User: The target is a peptidase C39 domain-containing protein from the Bacteroidota/Chlorobiota group.

Target sequence: MTFYRQETKFTCGPASIRNCLLAMGFNHSERKIRQLAGSHKVNGTDEKKLVRALRCLGFDYKEIYNRTDAAFKQRVIYNLKKGNQLIILTDHEDHWISVVDYEHRHLKVIDPQEKRVKKSLTPKELAKWCLNFNKHTRETYYYGIIILNPNPVNN

Starting binder sequence: SEATRRADQALEDEVFDRLAEAEASPEGAEIFAEILAFLRRVARRDPQGVGADLLPFVEELARQ

Predicted starting complex, target first:
Amino acid sequence: MTFYRQETKFTCGPASIRNCLLAMGFNHSERKIRQLAGSHKVNGTDEKKLVRALRCLGFDYKEIYNRTDAAFKQRVIYNLKKGNQLIILTDHEDHWISVVDYEHRHLKVIDPQEKRVKKSLTPKELAKWCLNFNKHTRETYYYGIIILNPNPVNN
Amino acid sequence: SEATRRADQALEDEVFDRLAEAEASPEGAEIFAEILAFLRRVARRDPQGVGADLLPFVEELARQ
Repeated sequence: MTFYRQETKFTCGPASIRNCLLAMGFNHSERKIRQLAGSHKVNGTDEKKLVRALRCLGFDYKEIYNRTDAAFKQRVIYNLKKGNQLIILTDHEDHWISVVDYEHRHLKVIDPQEKRVKKSLTPKELAKWCLNFNKHTRETYYYGIIILNPNPVNN
Repeated sequence: SEATRRADQALEDEVFDRLAEAEASPEGAEIFAEILAFLRRVARRDPQGVGADLLPFVEELARQ
């Protein structure tokens, strides 16, 4: 399966949704997802806009907000085992990535800003990369959006 | 519904926070047992809910 780079510097969120949907067998362009989100041309796409795009496309979702790496890692693994896909906020709240599979204790991660978008990371490596800092509350945290698979896998 | 979604998220948040506490605590086995007992009660009352979905995952973790 081919995954895609983001088409602009500012479209990592829509590209991350695109790659999750591709992993579930749904093909939507980054442009369509960006338009449904109402993304600005020169700004990133925040979580409210990404959720809006998912709802317009007919996908259910859940949100991850966790303050410990242990809770975050287990929740990522749990959802991947259910067949769900995740987009996760990283790079100090500046970037979005996709997490699309878990096999042999490694996560298949798609980073749309890289020339080679596919990465294999342990849950520990993912947690180190995805730790964010909220400047207003002065707290570290993990945040993601779980895209529910309409064809769930039995656990 | 939005109320159901929020309740499901809150239950997931609580379970995963408690699992993290169990991993970090010398009393982790007791915390795992409490989580399992809670999830079994929730799954009996709502077999279609998020608690029923979480139960087998937490049972597998407890065996590790």

All structures and changes in binding here are computed predictions, unconfirmed by measurement.

What does the binder replacement F16V do in the first round?

Expert: Binder Phe16, in helix 1, rests against target Gln74, Arg75 and Tyr78. With valine, predicted binding is much weaker, and no reliable bound arrangement emerges. Valine is probably too short to cover this stretch of target helix. The start remains the parent sequence, on which the next variant is built.

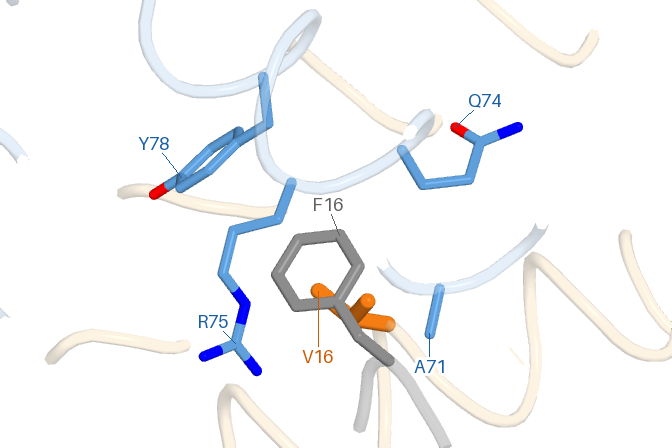
F16V beside target Gln74, Arg75 and Tyr78, with the old side chain gray, the new one orange and target residues blue. Throughout, dashed lines are the polar contacts of just the one model drawn; only those that persist from model to model count as bonds in the text.

User: What about R5L, F16Y, D53Q and L61H together?

Expert: Besides Phe16, this changes binder Arg5, which grazes target Tyr61, and two helix 3 residues: Asp53, salt-bridged to target Lys82, and Leu61, against target Gln74. Predicted binding is far weaker. The complex is too uncertain to interpret, and no single replacement can be blamed.

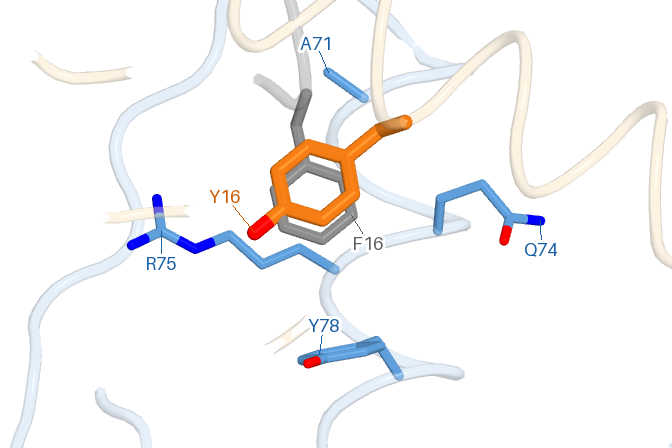
F16Y with target Gln74, Arg75 and Tyr78.

User: And D13Q?

Expert: Binder Asp13, in helix 1, forms a salt bridge with target Arg75. The replacement makes predicted binding much stronger. Gln13 hydrogen-bonds to the backbone of target Tyr65, probably thanks to its longer reach and its amide donor. Binder Glu12 settles against target Arg75 and Tyr78, and the backbone of binder Gln9 bonds to that arginine, though binder Glu60 loses its salt bridge to target Lys81. D13Q joins the parent sequence.

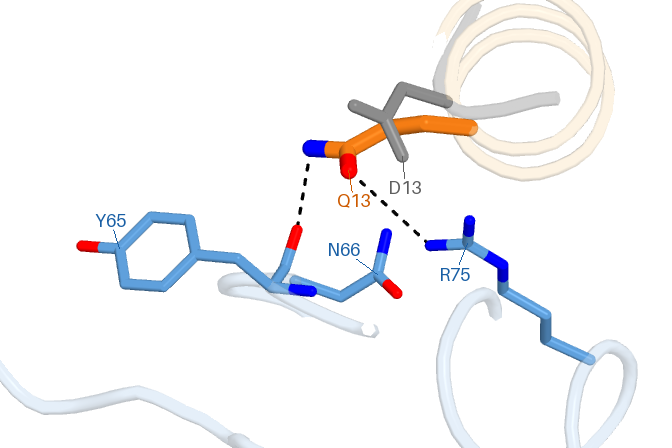
D13Q with target Tyr65, Asn66 and Arg75.

User: How does D17I fare?

Expert: One turn further along, binder Asp17 hydrogen-bonds to target Asn66. Binding is predicted to be much weaker with isoleucine. It only brushes target Asn66 and Ala71, and the backbone bond from binder Gln9 disappears. This spot seems to need a polar partner for the asparagine.

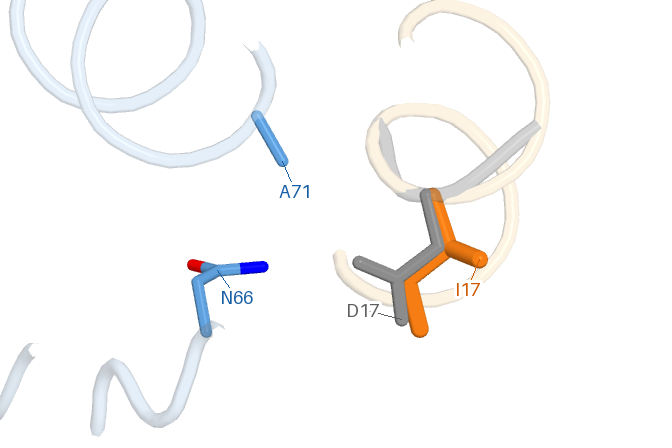
D17I with target Asn66 and Ala71.

User: What happens with A20G?

Expert: Binder Ala20, in helix 1, sits against target Ala70 and Ala71. Predicted binding is about the same, so the parent sequence keeps alanine. Glycine skims those residues and target Thr68, and binder Gln9 loses its backbone bond, while binder Glu23 meets target Ala70, perhaps compensating.

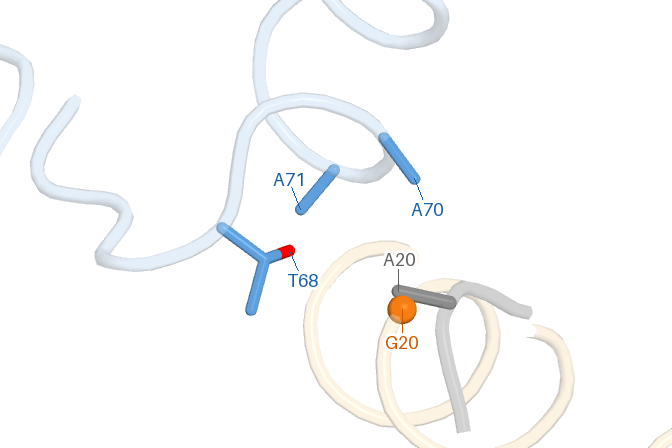
A20G with target Thr68, Ala70 and Ala71.

User: And E2F, R5T, A20K and F57Y in one round?

Expert: Binder Glu2 grazes target Tyr61, and binder Arg5 now leans on it. Binder Ala20 meets the two target alanines, and binder Phe57, in helix 3, contacts target Ile77, Tyr78 and Lys81. The set gives much weaker predicted binding, with no dependable placement of the binder. Crowding at position 20 or 57 is possible, but the effects cannot be separated.

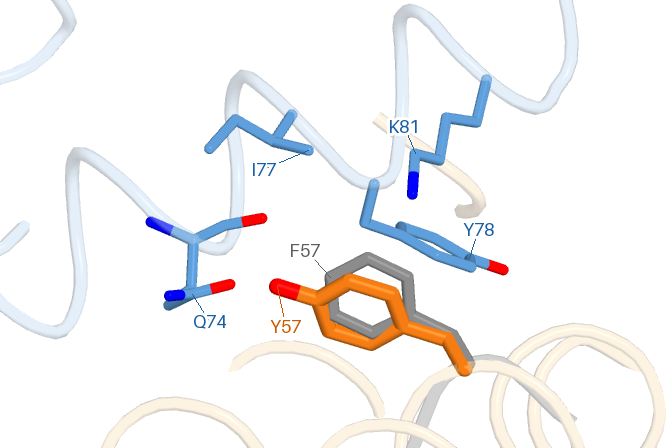
F57Y, overlaid on the parent's pose, with target Ile77, Tyr78 and Lys81.

User: What does F16Y do alone?

Expert: In this parent sequence, binder Phe16 nestles among target Ala71, Gln74, Arg75 and Tyr78. Predicted binding becomes far weaker, and the model finds no convincing complex. Tyrosine adds only a hydroxyl, which suggests that the site lacks room or a bonding partner for a polar ring tip.

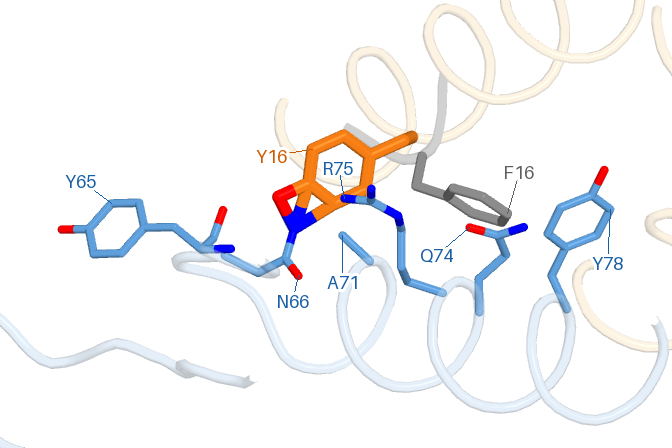
F16Y with target Ala71, Gln74, Arg75 and Tyr78.

User: How about R5S?

Expert: Binder Arg5, early in helix 1, lies against target Tyr61 on a strand. Serine leaves predicted binding weaker. It makes no lasting contact, and binder Gln9 loses both its packing with target Glu63 and its backbone bond to target Arg75. Arginine's long side chain probably steadies this end of the helix on the aromatic ring.

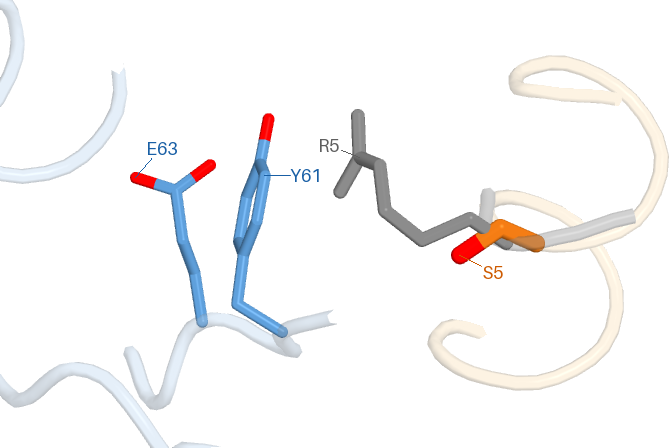
R5S with target Tyr61 and Glu63.

User: What comes of Q9E, F16L, V50L and L54W?

Expert: Binder Gln9 hydrogen-bonds to the backbone of target Glu63, and binder Phe16 covers the target helix. In binder helix 3, Val50 grazes target Tyr78 and Leu54 presses on it. Much weaker binding is predicted, without a trustworthy structure. Losing an amide donor, losing a ring or adding tryptophan's bulk could each contribute.

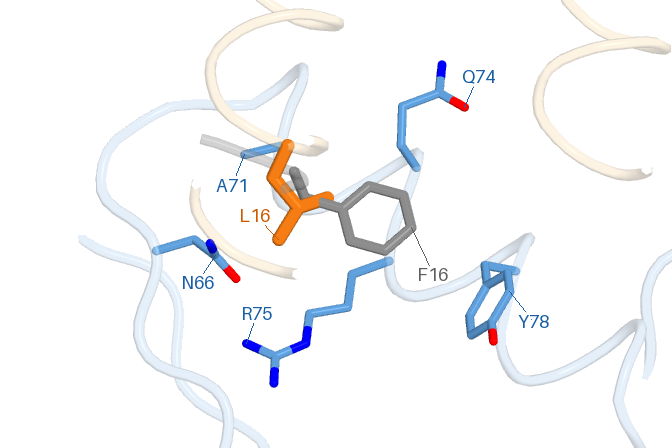
F16L with target Gln74, Arg75 and Tyr78.

User: And E12K?

Expert: Binder Glu12, in helix 1, forms salt bridges with target Lys62 and Arg75, touches target Tyr78 and hydrogen-bonds to target Asn79. With the charge reversed, predicted binding is far weaker. No clear binding mode remains, plausibly because lysine is repelled by the two positive side chains that glutamate attracts.

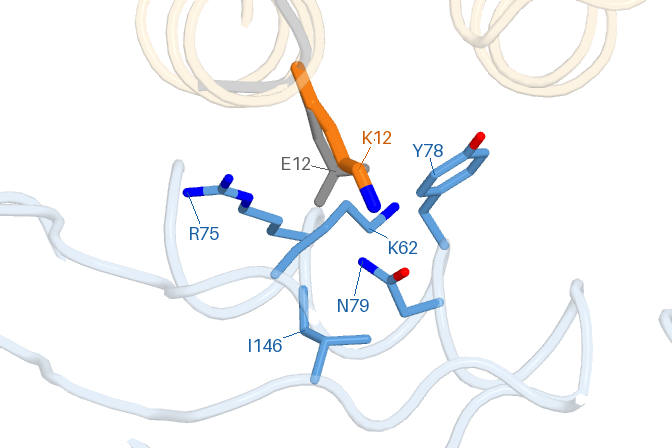
E12K, overlaid on the parent's pose, with target Lys62, Arg75, Tyr78 and Asn79.

User: What does V50E do?

Expert: Binder Val50 makes only glancing contact with target Tyr78. Here predicted binding is stronger. Glu50 forms salt bridges with target Lys62 and Lys82, and both rests on and hydrogen-bonds to target Tyr78. Binder Asp53 also reaches that ring, while binder Glu12 loses its packing against target Lys62. An acid appears to suit this lysine-flanked site, and V50E is carried forward with D13Q.

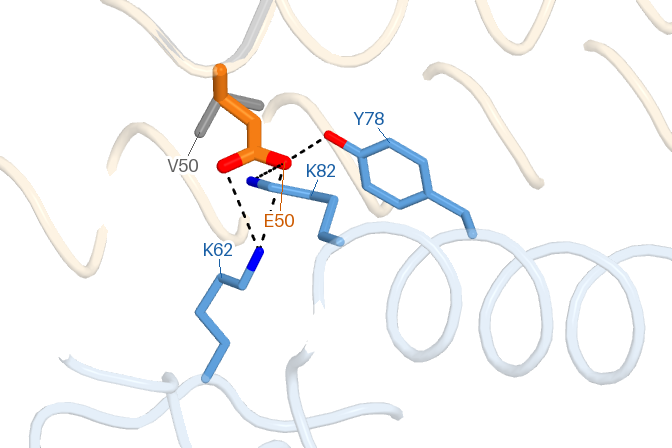
V50E with target Lys62, Tyr78 and Lys82.

User: How does A20I compare with that parent sequence?

Expert: Binder Ala20 now contacts target Ala71. Predicted binding comes out weaker. Isoleucine touches both target Ala70 and Ala71, but binder Phe16 loses target Ala71, and binder Asp17 loses its bond to target Asn66. The branched side chain may prop its neighbours away from the surface.

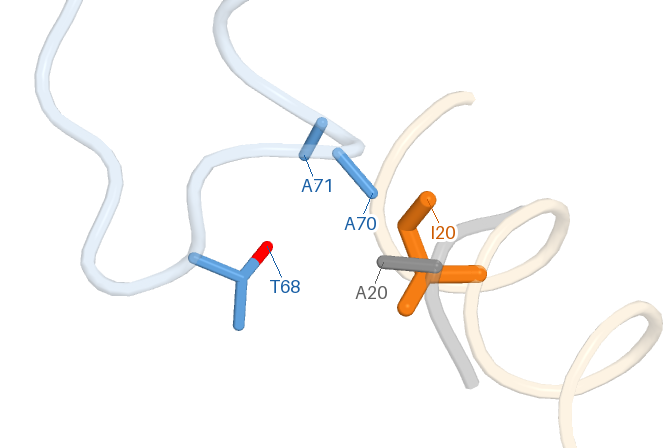
A20I with target Thr68, Ala70 and Ala71.

User: What about R5Y, F16H, A20K and D53W?

Expert: Binder Arg5 lies on target Tyr61, binder Phe16 and Ala20 on the target helix, and binder Asp53 on target Tyr78 and Lys82. Together the replacements make predicted binding much weaker, and the binder's position is unresolved. A more polar ring at 16 or the lost acid at 53 might matter, but neither is isolated.

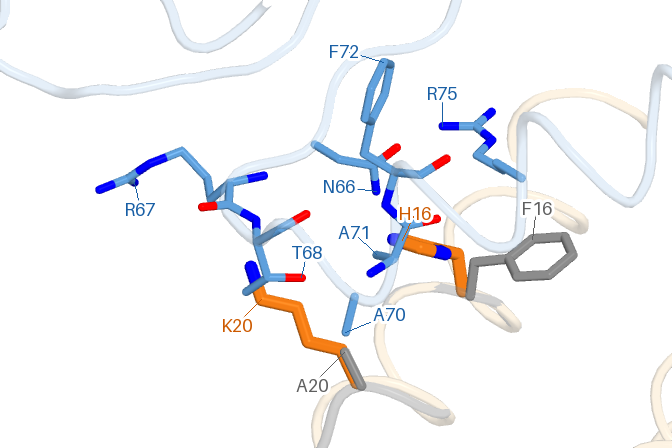
F16H and A20K, overlaid on the parent's pose, with target Asn66, Ala70, Ala71 and Arg75.

User: And L54A?

Expert: Binder Leu54 presses against target Tyr78. With alanine, binding is predicted to be far weaker. Ala54 still touches the tyrosine and adds a hydrogen bond from its own backbone, but binder Asp53 leaves the ring, and binder Gln9 shifts its packing from target Glu63 to Lys62. These contacts hardly explain so large an effect, though reduced hydrophobic cover may.

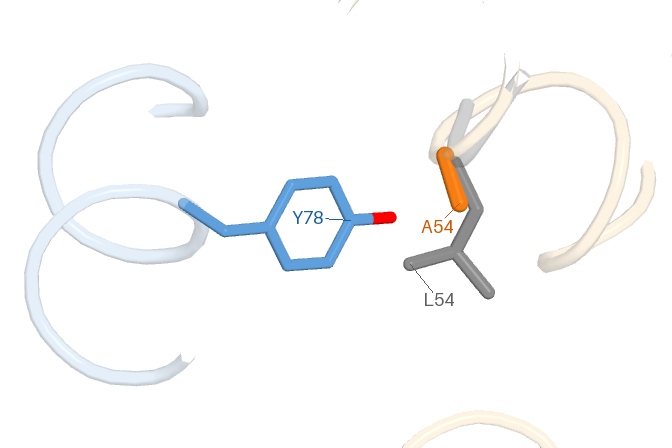
L54A with target Tyr78.

User: What follows from Q13P, D17G, E23K and A52R?

Expert: Binder Gln13 now bonds to target Tyr65 and Arg75, and binder Asp17 to target Asn66. Binder Glu23 skims target Ala70, while binder Ala52 has no stable contact. Predicted binding is much weaker. Pro13 keeps only packing with target Arg75, Gly17 loses contact, and Lys23 and Arg52 just brush target Ala70 and Asn154, respectively. Hydrogen bonds from binder Gln9 and Glu50 also vanish. Proline and glycine may additionally destabilize helix 1, although the blame cannot be apportioned.

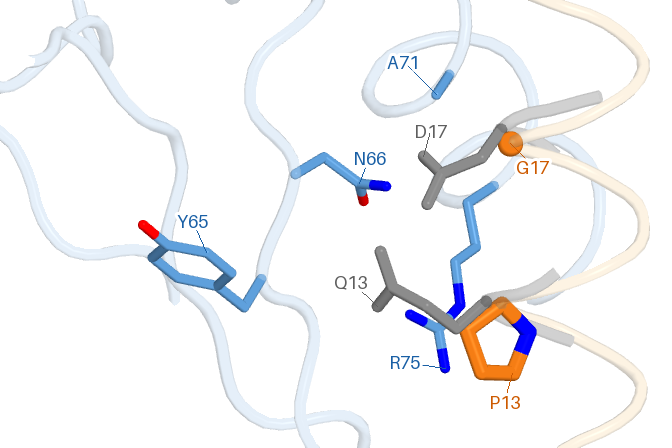
Q13P and D17G with target Tyr65, Asn66 and Arg75.

User: What does A20G do with Glu50 in the binder?

Expert: The methyl group of binder Ala20 rests on target Ala71. Removing it leaves predicted binding essentially unchanged, and the parent sequence stays. Glycine again lies lightly on the target while binder Glu23 meets target Ala70, so the methyl seems dispensable.

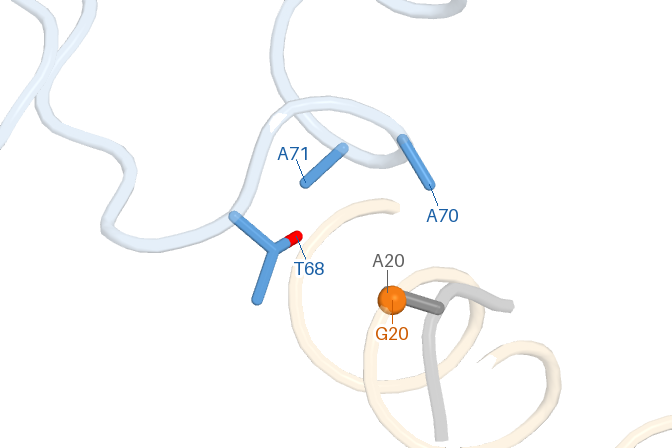
A20G with target Thr68, Ala70 and Ala71.

User: And A20G combined with L19V, E23M and L36I?

Expert: Binder Ala20 touches target Ala71, and binder Glu23 grazes target Ala70. Binder Leu19, in helix 1, and Leu36, in helix 2, have no lasting target contact. This round gives stronger predicted binding, and all four replacements enter the parent sequence. Met23 lies against target Ala70, Val19 brushes target Gln74, Gly20 makes light contact and Ile36 none that persists. Binder Phe16 and Phe57 lose target Ala71 and Lys81, respectively. Nonpolar methionine may suit the alanine, but only A20G has been assessed alone, and it is neutral.

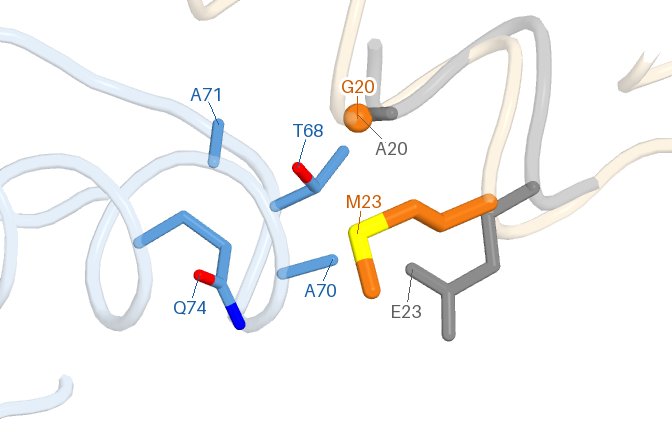
A20G and E23M with target Thr68, Ala70, Ala71 and Gln74.

User: How do Q13G, F16Y, D53K and L54R fare?

Expert: Binder Gln13 bonds to target Tyr65 and Arg75. Binder Phe16, Asp53 and Leu54 surround target Tyr78, with the aspartate also pairing with target Lys82. Predicted binding is far weaker, and no credible complex forms. F16Y alone is damaging in an earlier parent sequence, and new positive charges near the target's lysines probably add to the harm.

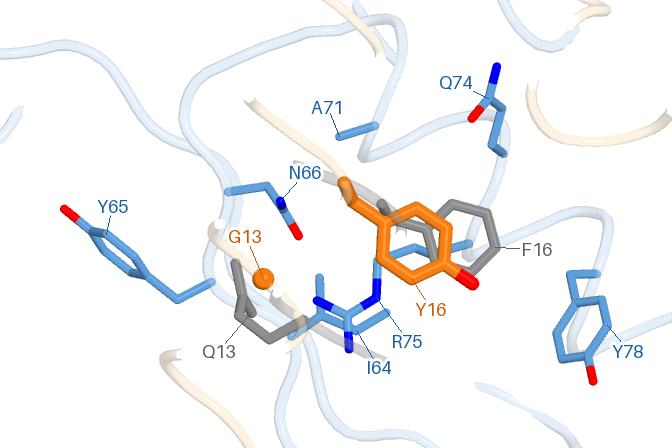
F16Y and Q13G with target Tyr65, Gln74, Arg75 and Tyr78.

User: Which design is best overall?

Expert: It carries D13Q, L19V, A20G, E23M, L36I and V50E. Its predicted binding is much stronger than that of the start, and its interface is modelled with confidence.

Final binder sequence: SEATRRADQALEQEVFDRVGEAMASPEGAEIFAEIIAFLRRVARRDPQGEGADLLPFVEELARQ

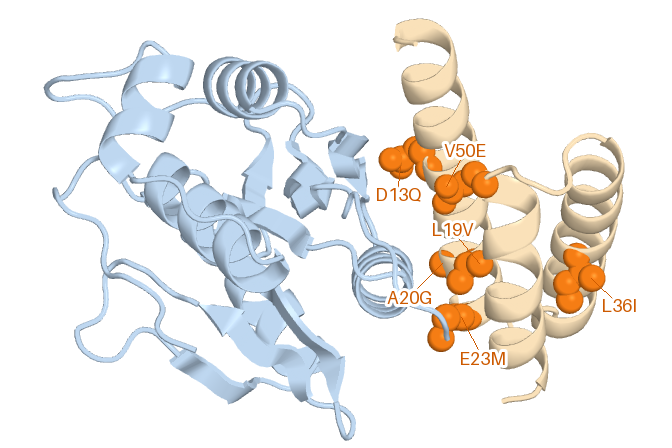
The whole final complex, with the target pale blue, the binder pale orange and side chains that differ from the start as orange spheres.

User: What does this target want from a binder?

Expert: The predictions favor a hydrophobic centre around target Tyr78, with phenylalanine at binder position 16 and leucine at 54. Binder Phe57 and Leu61 extend this patch, though neither is varied alone. Around it, acids at binder positions 12, 50 and 53 pair with the positive group of target Lys62, Arg75 and Lys82.

Along helix 1, they favor long Arg5 against target Tyr61, the amides of Gln9 and Gln13 bonding to the target backbone, and Asp17 bonding to target Asn66. Position 20 does best small, and methionine at 23 belongs to a favorable combination.

They disfavor valine or tyrosine at 16, a positive charge at 12, isoleucine at 17 or 20, and short side chains at 5 or 54. Proline or glycine at 13 and 17 also looks risky, though that evidence comes only from combined replacements.